Student: Which surface does the binder cover? The target is a bacterial carboxymuconolactone decarboxylase-like domain-containing protein, and the binder is a 92-residue minibinder.

Target: MTVRLDPLAAAPSLMKEWQRASLAISGSLDPALAELIEIRSSQINGCANCINMHSTYARERGETEQRIYLLSAWREAPCYTDRERAALGWTEALTRICEGHTHEAAYEALKPHFSEEERVKLTLMINIINGWNRIAVGFGGFVDPAAIKASNKAAANKAAAA

Starting binder: MPYQDPLINHFLPGLNLESVIVLLKKASKKSPFDNADDVKKAIRKIVDKYMSDSYSDDDKDEMTETIYLMLAYRFGVGLDTGDISPLLKALN

Predicted complex (target, then binder):
């Protein structure tokens, strides 16, 4: 996999603003729910880096292997709450919006579980992760979590010595 | 969220998120953090030390908030609830 462009090097100030907005929107939702949305959208969009990153984060926060493995088939799996299922349906409807419109039924499913404000938060979260999927797939690159962990350890050792 | 470490390194040369965590743990040993404001003040000291003085105070405040949000994200803090216990546990 070849990196086509480094967006941070090319537009660092704009990438900072995109990152801030992304973190604020993600933080407005329950973290466990946000991670499910992030993984599911990334699976649909085929973003290997995003799947790897967010499944790693979900596991670190206590998400089970089975809920991560079954997420791509969540409709058939019994291990998600009705609230989570509604959010996942909305995630799929909006991520696949160019493939056909299923959003009317998916939206009705949200109403018993999410306030109007929460429905906007969900929609913004879906937009954010789809945007990151496009950046990562579009510009290329795969960052191995093991290489990140090794680099973090080296940087932490240097900071501690200072 | 992708690019957190490269973003930190761009504005705070030589650091990444893990470096910031190590520095914050060192600060916590001297004065444990009680709330988000304590954590943000400690982050701002790191920003003051590593981020070029050519950046404005507003730029440094924005970077401080960005790093705080990265930490909240890392440790699973829901911003709407106001409960930052996971972050305090990780840093203290």
């Amino acid at each position: 996999m070849t990196v086509r462009l480094d967006p941070l090097a090319a537009a660092p100030s704009l990438m900072k603003e995109w990152q801030r907005a992304s973190l604020a929107i993600s933080g407005s939702l329950d973290p466990a729910l946000a991670e499910l949305i992030e993984i599911r959208s990334s699976q649909i969009n085929g973003c290997a880096n995003c799947i790897n990153m967010h499944s790693t984060y979900a596991r670190e926060r206590g998400e089970t292997e089975q809920r991560i493995y079954l997420l791509s088939a969540w409709r058939e799996a019994p291990c998600y709450t009705d609230r989570e299922r509604a959010a996942l349906g909305w995630t799929e409807a909006l991520t696949r919006i160019c493939e056909g419109h299923t959003h009317e039924a998916a939206y009705e499913a949200l109403k018993p579980h999410f306030s109007e404000e929460e429905r906007v938060k969900l929609t913004l979260m879906i937009n954010i992760i789809n945007g990151w999927n496009r950046i990562a797939v579009g510009f290329g690159g795969f960052v191995d979590p093991a290489a990140i962990k090794a680099s973090n350890k080296a940087a932490a050792n240097k900071a501690a010595a200072a | 969220m992708p690019y957190q470490d490269p973003l930190i390194n761009h504005f705070l040369p030589g650091l990444n998120l893990e470096s910031v965590i190590v520095l914050l743990k060192k600060a916590s040993k001297k004065s444990p953090f009680d709330n988000a404001d304590d954590v943000k003040k400690a982050i701002r000291k790191i920003v003051d030390k590593y981020m070029s003085d050519s950046y404005s105070d507003d730029d440094k405040d924005e970077m401080t908030e960005t790093i705080y949000l990265m930490l909240a994200y890392r440790f699973g803090v829901g911003l709407d609830t106001g409960d930052i216990s996971p972050l305090l546990k990780a840093l203290n």

Tutor: A mostly helical one, with hydrophobic side chains such as Leu23, Met53 and Trp132, charged Lys16 and Arg20, and a stretch from Asn152 to Ala160. All structures and outcomes here are computed, not measured. Edited residues are always the binder's, and the residues they touch are the target's.

Student: The first mutant changes phenylalanine 11 to methionine and asparagine 16 to histidine. Phe11 rests on Pro12 and Lys16, and Asn16 hydrogen-bonds to Asn152. Is this likely to harm binding?

Tutor: Yes, it is predicted to be harmful. Met11 finds no steady contact, and His16 lies against Asn152 and Ala155 without the hydrogen bond. Either loss could be responsible.

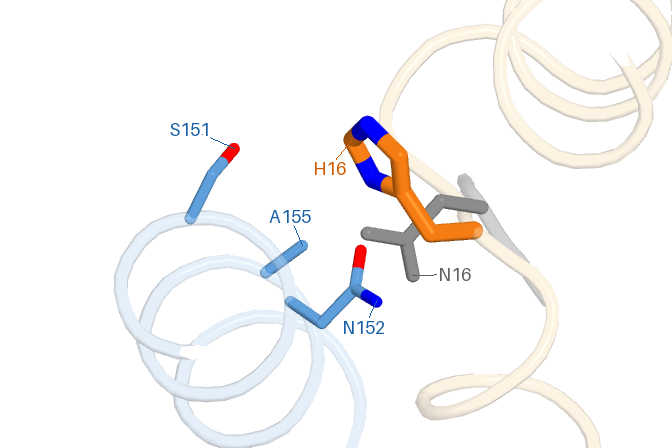
Asparagine 16 to histidine near Asn152 and Ala155, with the old side chain gray, the new one orange and target residues blue. Here and below, any dashes link polar atoms that lie close in one sampled model; only those that persist from model to model count as bonds in the text.

Student: Is aspartate 5 to lysine with leucine 69 to tyrosine favourable? Asp5 grazes Asn152, and Leu69 sits against Leu23.

Tutor: No, the prediction is unfavourable. Lys5 has no lasting partner, while Tyr69 spreads across Arg20, Leu23 and Ala24. The binder's Pro2 loses its contacts with Gln19 and Met53, so the larger ring may shift the fit.

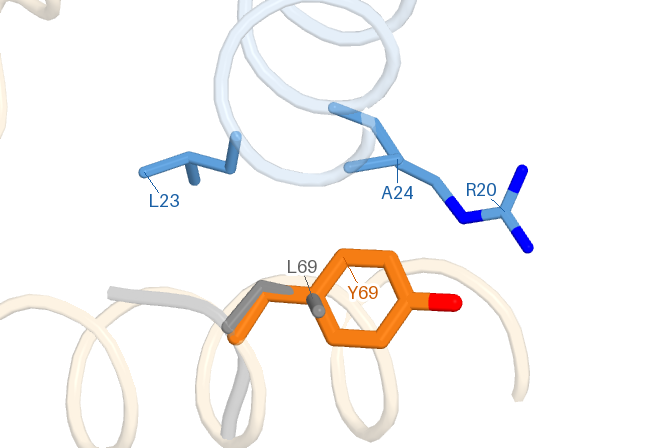
Leucine 69 to tyrosine beside Arg20, Leu23 and Ala24.

Student: Now aspartate 5 to glutamine, glutamate 18 to phenylalanine and arginine 74 to aspartate. Asp5 brushes Asn152, Glu18 leans on it, and Arg74 just reaches Arg61. Stronger or weaker?

Tutor: Predicted weaker. Phe18 adds contact with Ala156, and the other two stay marginal. The binder's Pro2 and Tyr73 lose hydrogen bonds to Gln19 and Glu38, which may outweigh that gain.

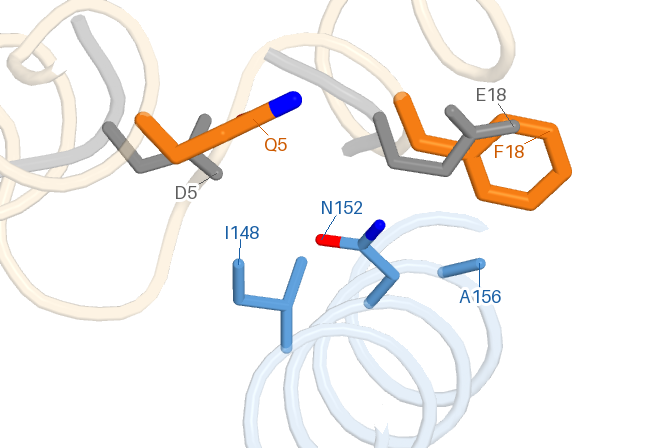
Glutamate 18 to phenylalanine and aspartate 5 to glutamine near Ile148, Asn152 and Ala156.

Student: What is the expected effect of glutamine 4 to arginine, histidine 10 to asparagine and phenylalanine 11 to methionine? Gln4 skims Gln19, Leu23 and Tyr57, while His10 and Phe11 cover Pro12.

Tutor: They are expected to diminish binding. No reliable arrangement of the complex emerges, so contacts cannot explain it. Removing both rings over Pro12 is one possible cause.

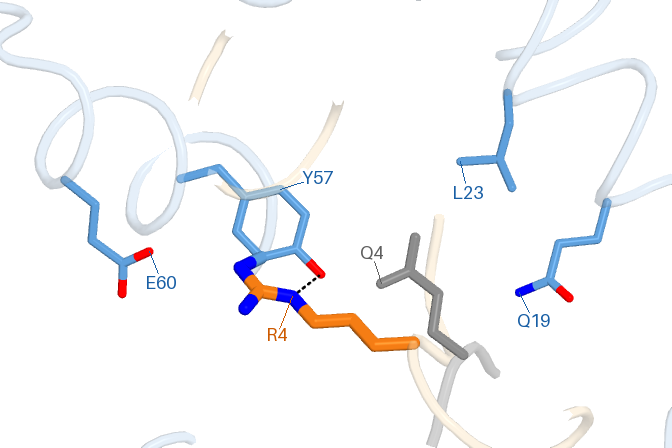
Glutamine 4 to arginine near Gln19, Leu23, Tyr57 and Glu60.

Student: Would proline 2 to aspartate with leucine 69 to glycine improve the binder? Pro2 nestles against Met53 and Trp132, its backbone bonded to Gln19, and Leu69 covers Leu23.

Tutor: Probably not; it looks worse. Asp2 keeps Met53 and hydrogen-bonds to Tyr57, but gives up Trp132 and Gln19. Gly69 hardly reaches Leu23. Both edits remove hydrophobic packing, and glycine may also loosen the helix.

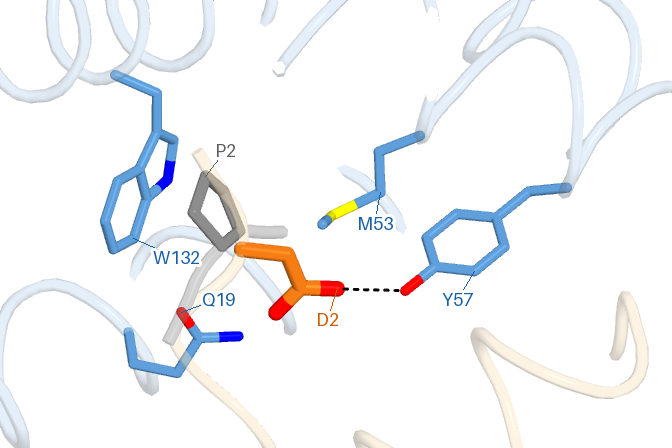
Proline 2 to aspartate among Gln19, Met53, Tyr57 and Trp132.

Student: Is lysine 26 to asparagine with aspartate 80 to glutamate likely to hurt? Lys26 hydrogen-bonds to Ala160's backbone, and Asp80 touches Ser28 and forms a salt bridge with Lys121.

Tutor: No, it is likely neutral, so the starting design stays. Glu80 preserves both contacts, though near the like-charged Glu117. Asn26 loses the hydrogen bond, which apparently matters little.

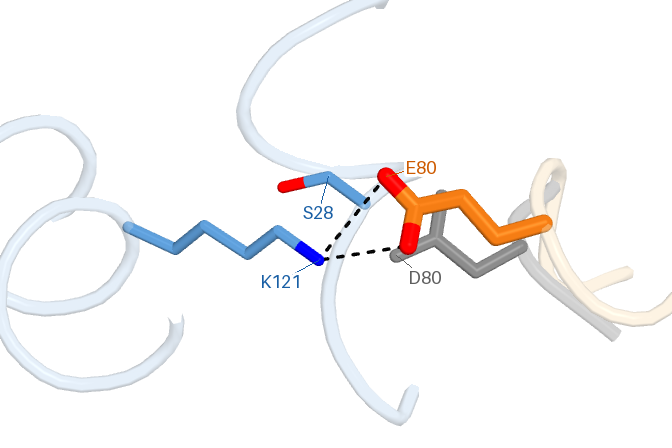
Aspartate 80 to glutamate beside Ser28 and Lys121.

Student: Is phenylalanine 11 to tyrosine with threonine 66 to isoleucine a favourable change? Phe11 meets Pro12 and Lys16, and Thr66 meets Arg20.

Tutor: Yes, it is predicted to be favourable, and this becomes the best design so far. Tyr11 keeps only Lys16, while Ile66 spans Lys16 and Arg20. Those charged side chains have long hydrocarbon stems that plausibly suit isoleucine, though the credit cannot be divided.

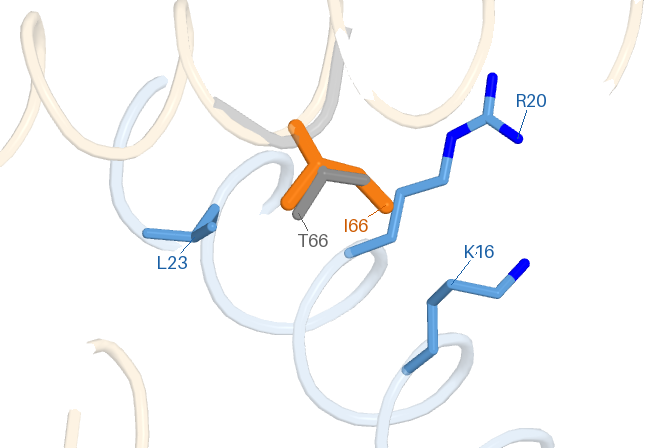
Threonine 66 to isoleucine near Lys16, Arg20 and Leu23.

Student: Building on that, take leucine 23 to lysine, arginine 74 to lysine and aspartate 80 to alanine. The binder's Leu23 touches Ala159, Arg74 now pairs with Glu60, and Asp80 pairs with Lys121. Stronger or weaker?

Tutor: Neither; predicted binding is about equal, so these edits are left behind. Lys74 keeps the salt bridge and adds Tyr57, while Lys23 and Ala80 lose their partners. Those contacts may be dispensable, or the changes may cancel.

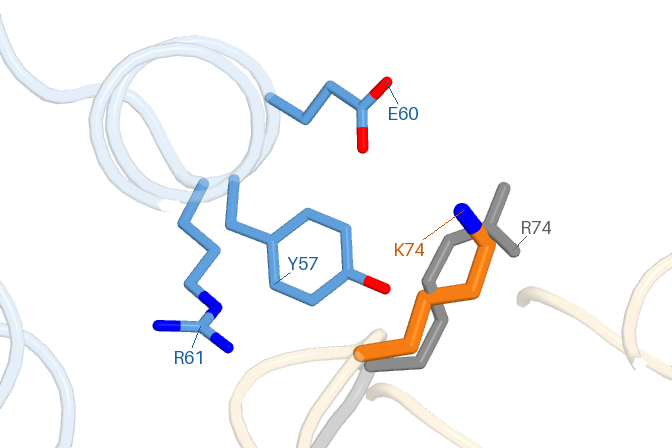
Arginine 74 to lysine near Tyr57, Glu60 and Arg61.

Student: What should I expect from leucine 7 to tyrosine with glutamate 65 to glutamine? Leu7 fits among Leu8, Lys16 and Gln19, and Glu65 lightly touches Arg20.

Tutor: Expect diminished binding. Tyr7 loses Gln19, and the binder's Pro2 and Tyr11 shed contacts too, suggesting that the ring crowds its neighbours. Gln65 also removes a negative charge near Arg20.

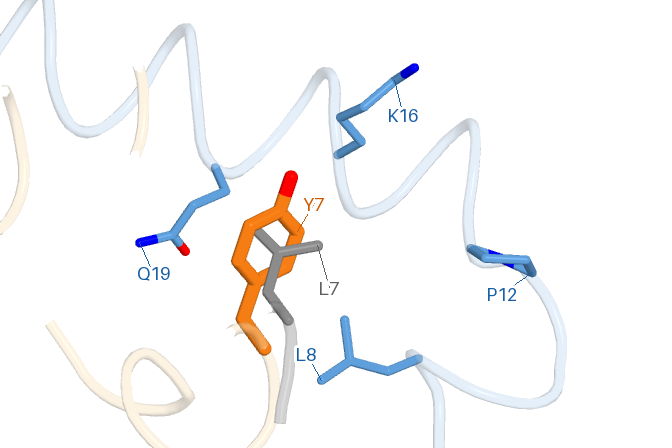
Leucine 7 to tyrosine among Leu8, Pro12, Lys16 and Gln19.

Student: Would proline 2 to asparagine with glutamate 62 to tyrosine make the binder better? Pro2 engages Gln19, Met53 and Trp132, and Glu62 forms salt bridges with Lys16 and Arg20.

Tutor: Probably not; it looks far worse. Asn2 makes only glancing contacts. Tyr62 lies along Lys16 and Arg20 and hydrogen-bonds to Glu17, but cannot balance their positive charges. Two anchors seem to go at once.

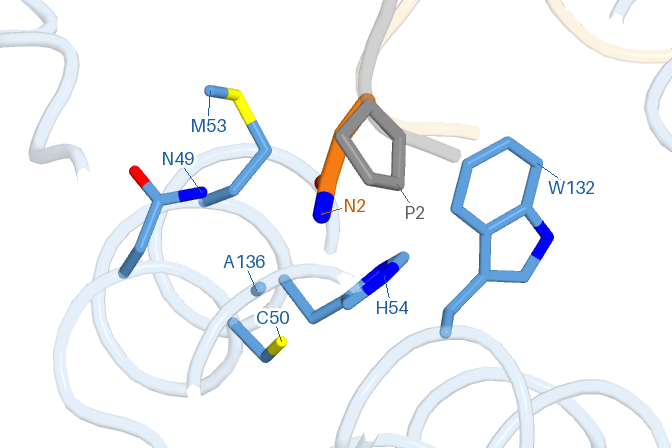
Proline 2 to asparagine near Asn49, Met53 and Trp132.

Student: Is histidine 10 to tyrosine with glycine 78 to glutamate likely to be harmful? His10 rests on Leu8 and Pro12, while Gly78 only skirts Gly27, Leu29 and Pro31.

Tutor: No, it is likely beneficial, and it becomes the best design so far. Tyr10 keeps a ring on Pro12, and Glu78 reaches Leu29 and Asp30. The added packing may outweigh repulsion from Asp30, and the binder's Asn16 regains its hydrogen bond to Asn152.

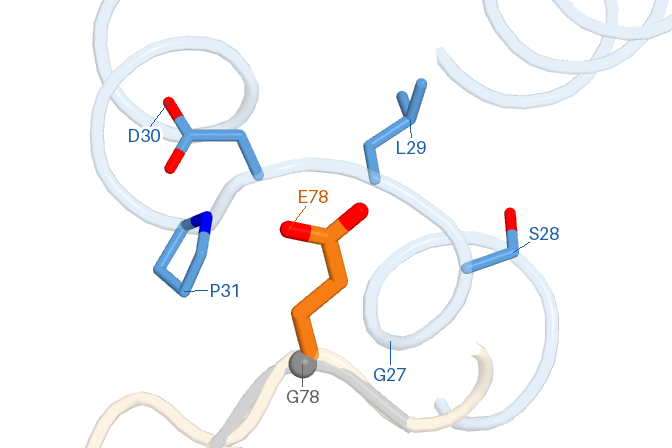
Glycine 78 to glutamate beside Gly27, Leu29, Asp30 and Pro31.

Student: From there, is leucine 69 to phenylalanine with valine 77 to threonine favourable? Leu69 contacts Leu23, and Val77 grazes Gly27 and Pro31.

Tutor: No, it is predicted to be unfavourable. Phe69 adds Ala24 and Thr77 stays marginal, so the contacts explain little. Mutants carrying tyrosine, glycine or phenylalanine at 69 all fare worse, hinting that leucine's size fits, though each has a second edit.

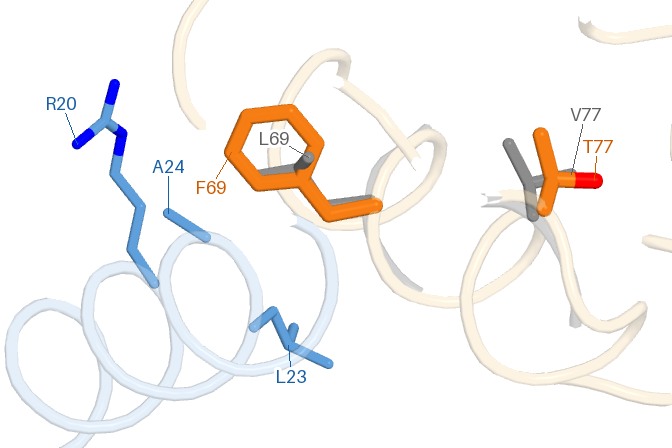
Leucine 69 to phenylalanine and valine 77 to threonine, with Arg20, Leu23 and Ala24.

Student: Next come glutamine 4 to methionine, asparagine 16 to serine and glutamate 62 to aspartate. Gln4 brushes Gln19 and Leu23, Asn16 bonds to Asn152, and Glu62 bridges Lys16 and Arg20. Stronger or weaker?

Tutor: Predicted stronger, making this the best design so far. Met4 settles against Tyr57, Ser16 keeps the hydrogen bond and fits closer, and Asp62 retains both salt bridges despite nearby Glu17. The binder's Asp5 also bonds to Asn152. The gain may come from adding packing while preserving these polar partnerships.

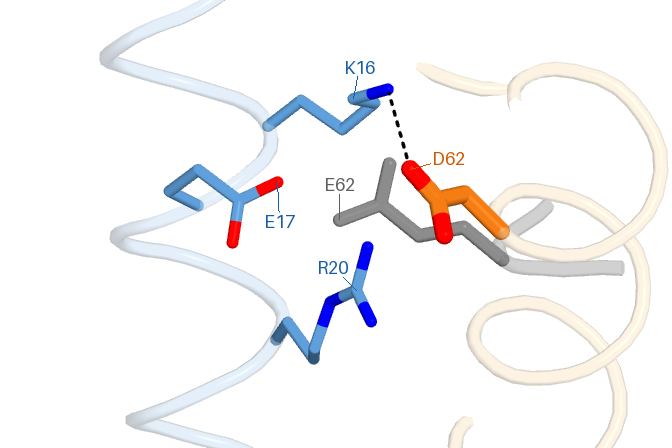
Glutamate 62 to aspartate beside Lys16, Glu17 and Arg20.

Student: On that design, what is the expected effect of glycine 14 to leucine with methionine 70 to tyrosine? Gly14 just reaches Ala155, and Met70 lies on Leu23.

Tutor: Binding is expected to diminish. Leu14 gains nothing, Tyr70 only skims Leu23 and Tyr57, and the binder's Met4 moves from Tyr57 to Leu23. A rigid ring may fit less well than flexible methionine, or the loop may need its glycine.

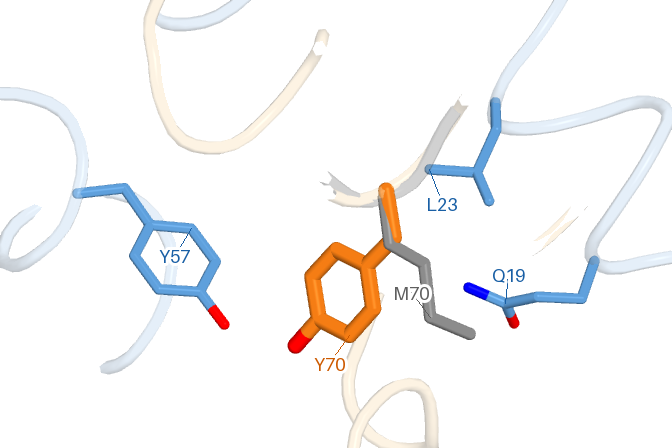
Methionine 70 to tyrosine near Gln19, Leu23 and Tyr57.

Student: Would glutamate 18 to aspartate with valine 22 to glutamate help? Glu18 touches Asn152, and Val22 touches Ala156 and Ala160.

Tutor: Probably not; it looks unchanged and is not kept. Asp18 holds Asn152, while Glu22 keeps only Ala156. This edge of the interface seems tolerant.

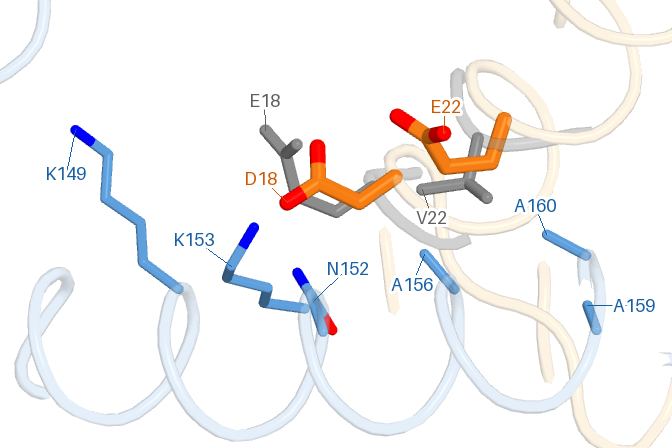
Glutamate 18 to aspartate and valine 22 to glutamate near Asn152, Ala156 and Ala160.

Student: Is glutamate 18 to aspartate with lysine 26 to glutamate likely to do harm? Glu18 leans on Asn152, and Lys26 now scarcely reaches Ala160.

Tutor: No, it is likely neutral, and the best design so far stands. Asp18 again holds Asn152, and Glu26 has no steady partner. As with asparagine there, position 26 seems to matter little.

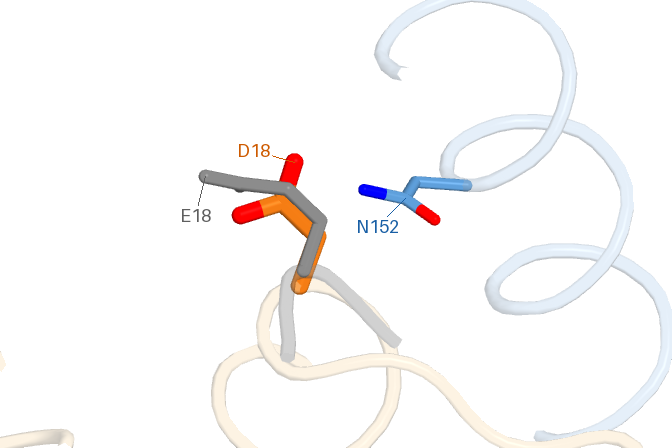
Glutamate 18 to aspartate beside Asn152.

Student: Which design is best overall?

Tutor: The one carrying Met4, Tyr10, Tyr11, Ser16, Asp62, Ile66 and Glu78. Its interface is confidently predicted, and its computed binding is far better than the starting design's.

Final binder: MPYMDPLINYYLPGLSLESVIVLLKKASKKSPFDNADDVKKAIRKIVDKYMSDSYSDDDKDDMTEIIYLMLAYRFGVELDTGDISPLLKALN

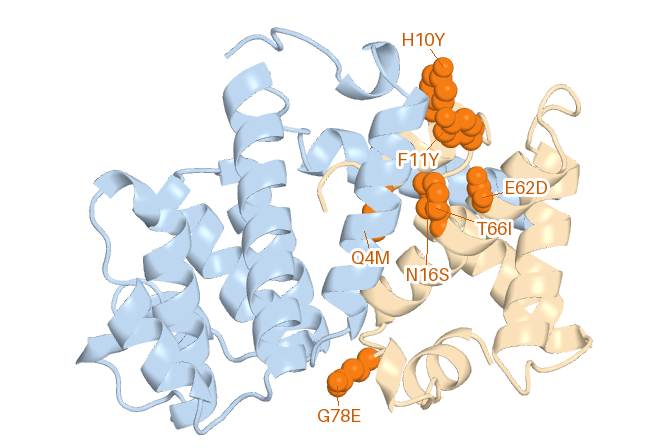
The final complex, with the target pale blue, the binder pale orange and side chains that differ from the start as orange spheres.

Student: What does this target want from a binder?

Tutor: Edits come in groups, so these are inferences. The predictions favour proline at binder position 2 against Met53 and Trp132, methionine at 4 against Tyr57, leucine at 7, and aromatic rings at 10 and 11 over Pro12 and Lys16. They favour an acid at 62 facing Lys16 and Arg20, isoleucine at 66 along their stems, and a small hydrogen-bonding residue at 16 for Asn152.

The target's Leu23 is best covered by the binder's Leu69 and Met70, alongside Tyr73, which also hydrogen-bonds to Glu35 and His54 but is never edited. Glutamate at 78 adds contact with Leu29, while positions 22, 23, 26 and 80 look forgiving. The predictions argue against polar replacements at 2, losing the charge at 62 or the ring at 11, and bulky aromatics at 7, 69 or 70.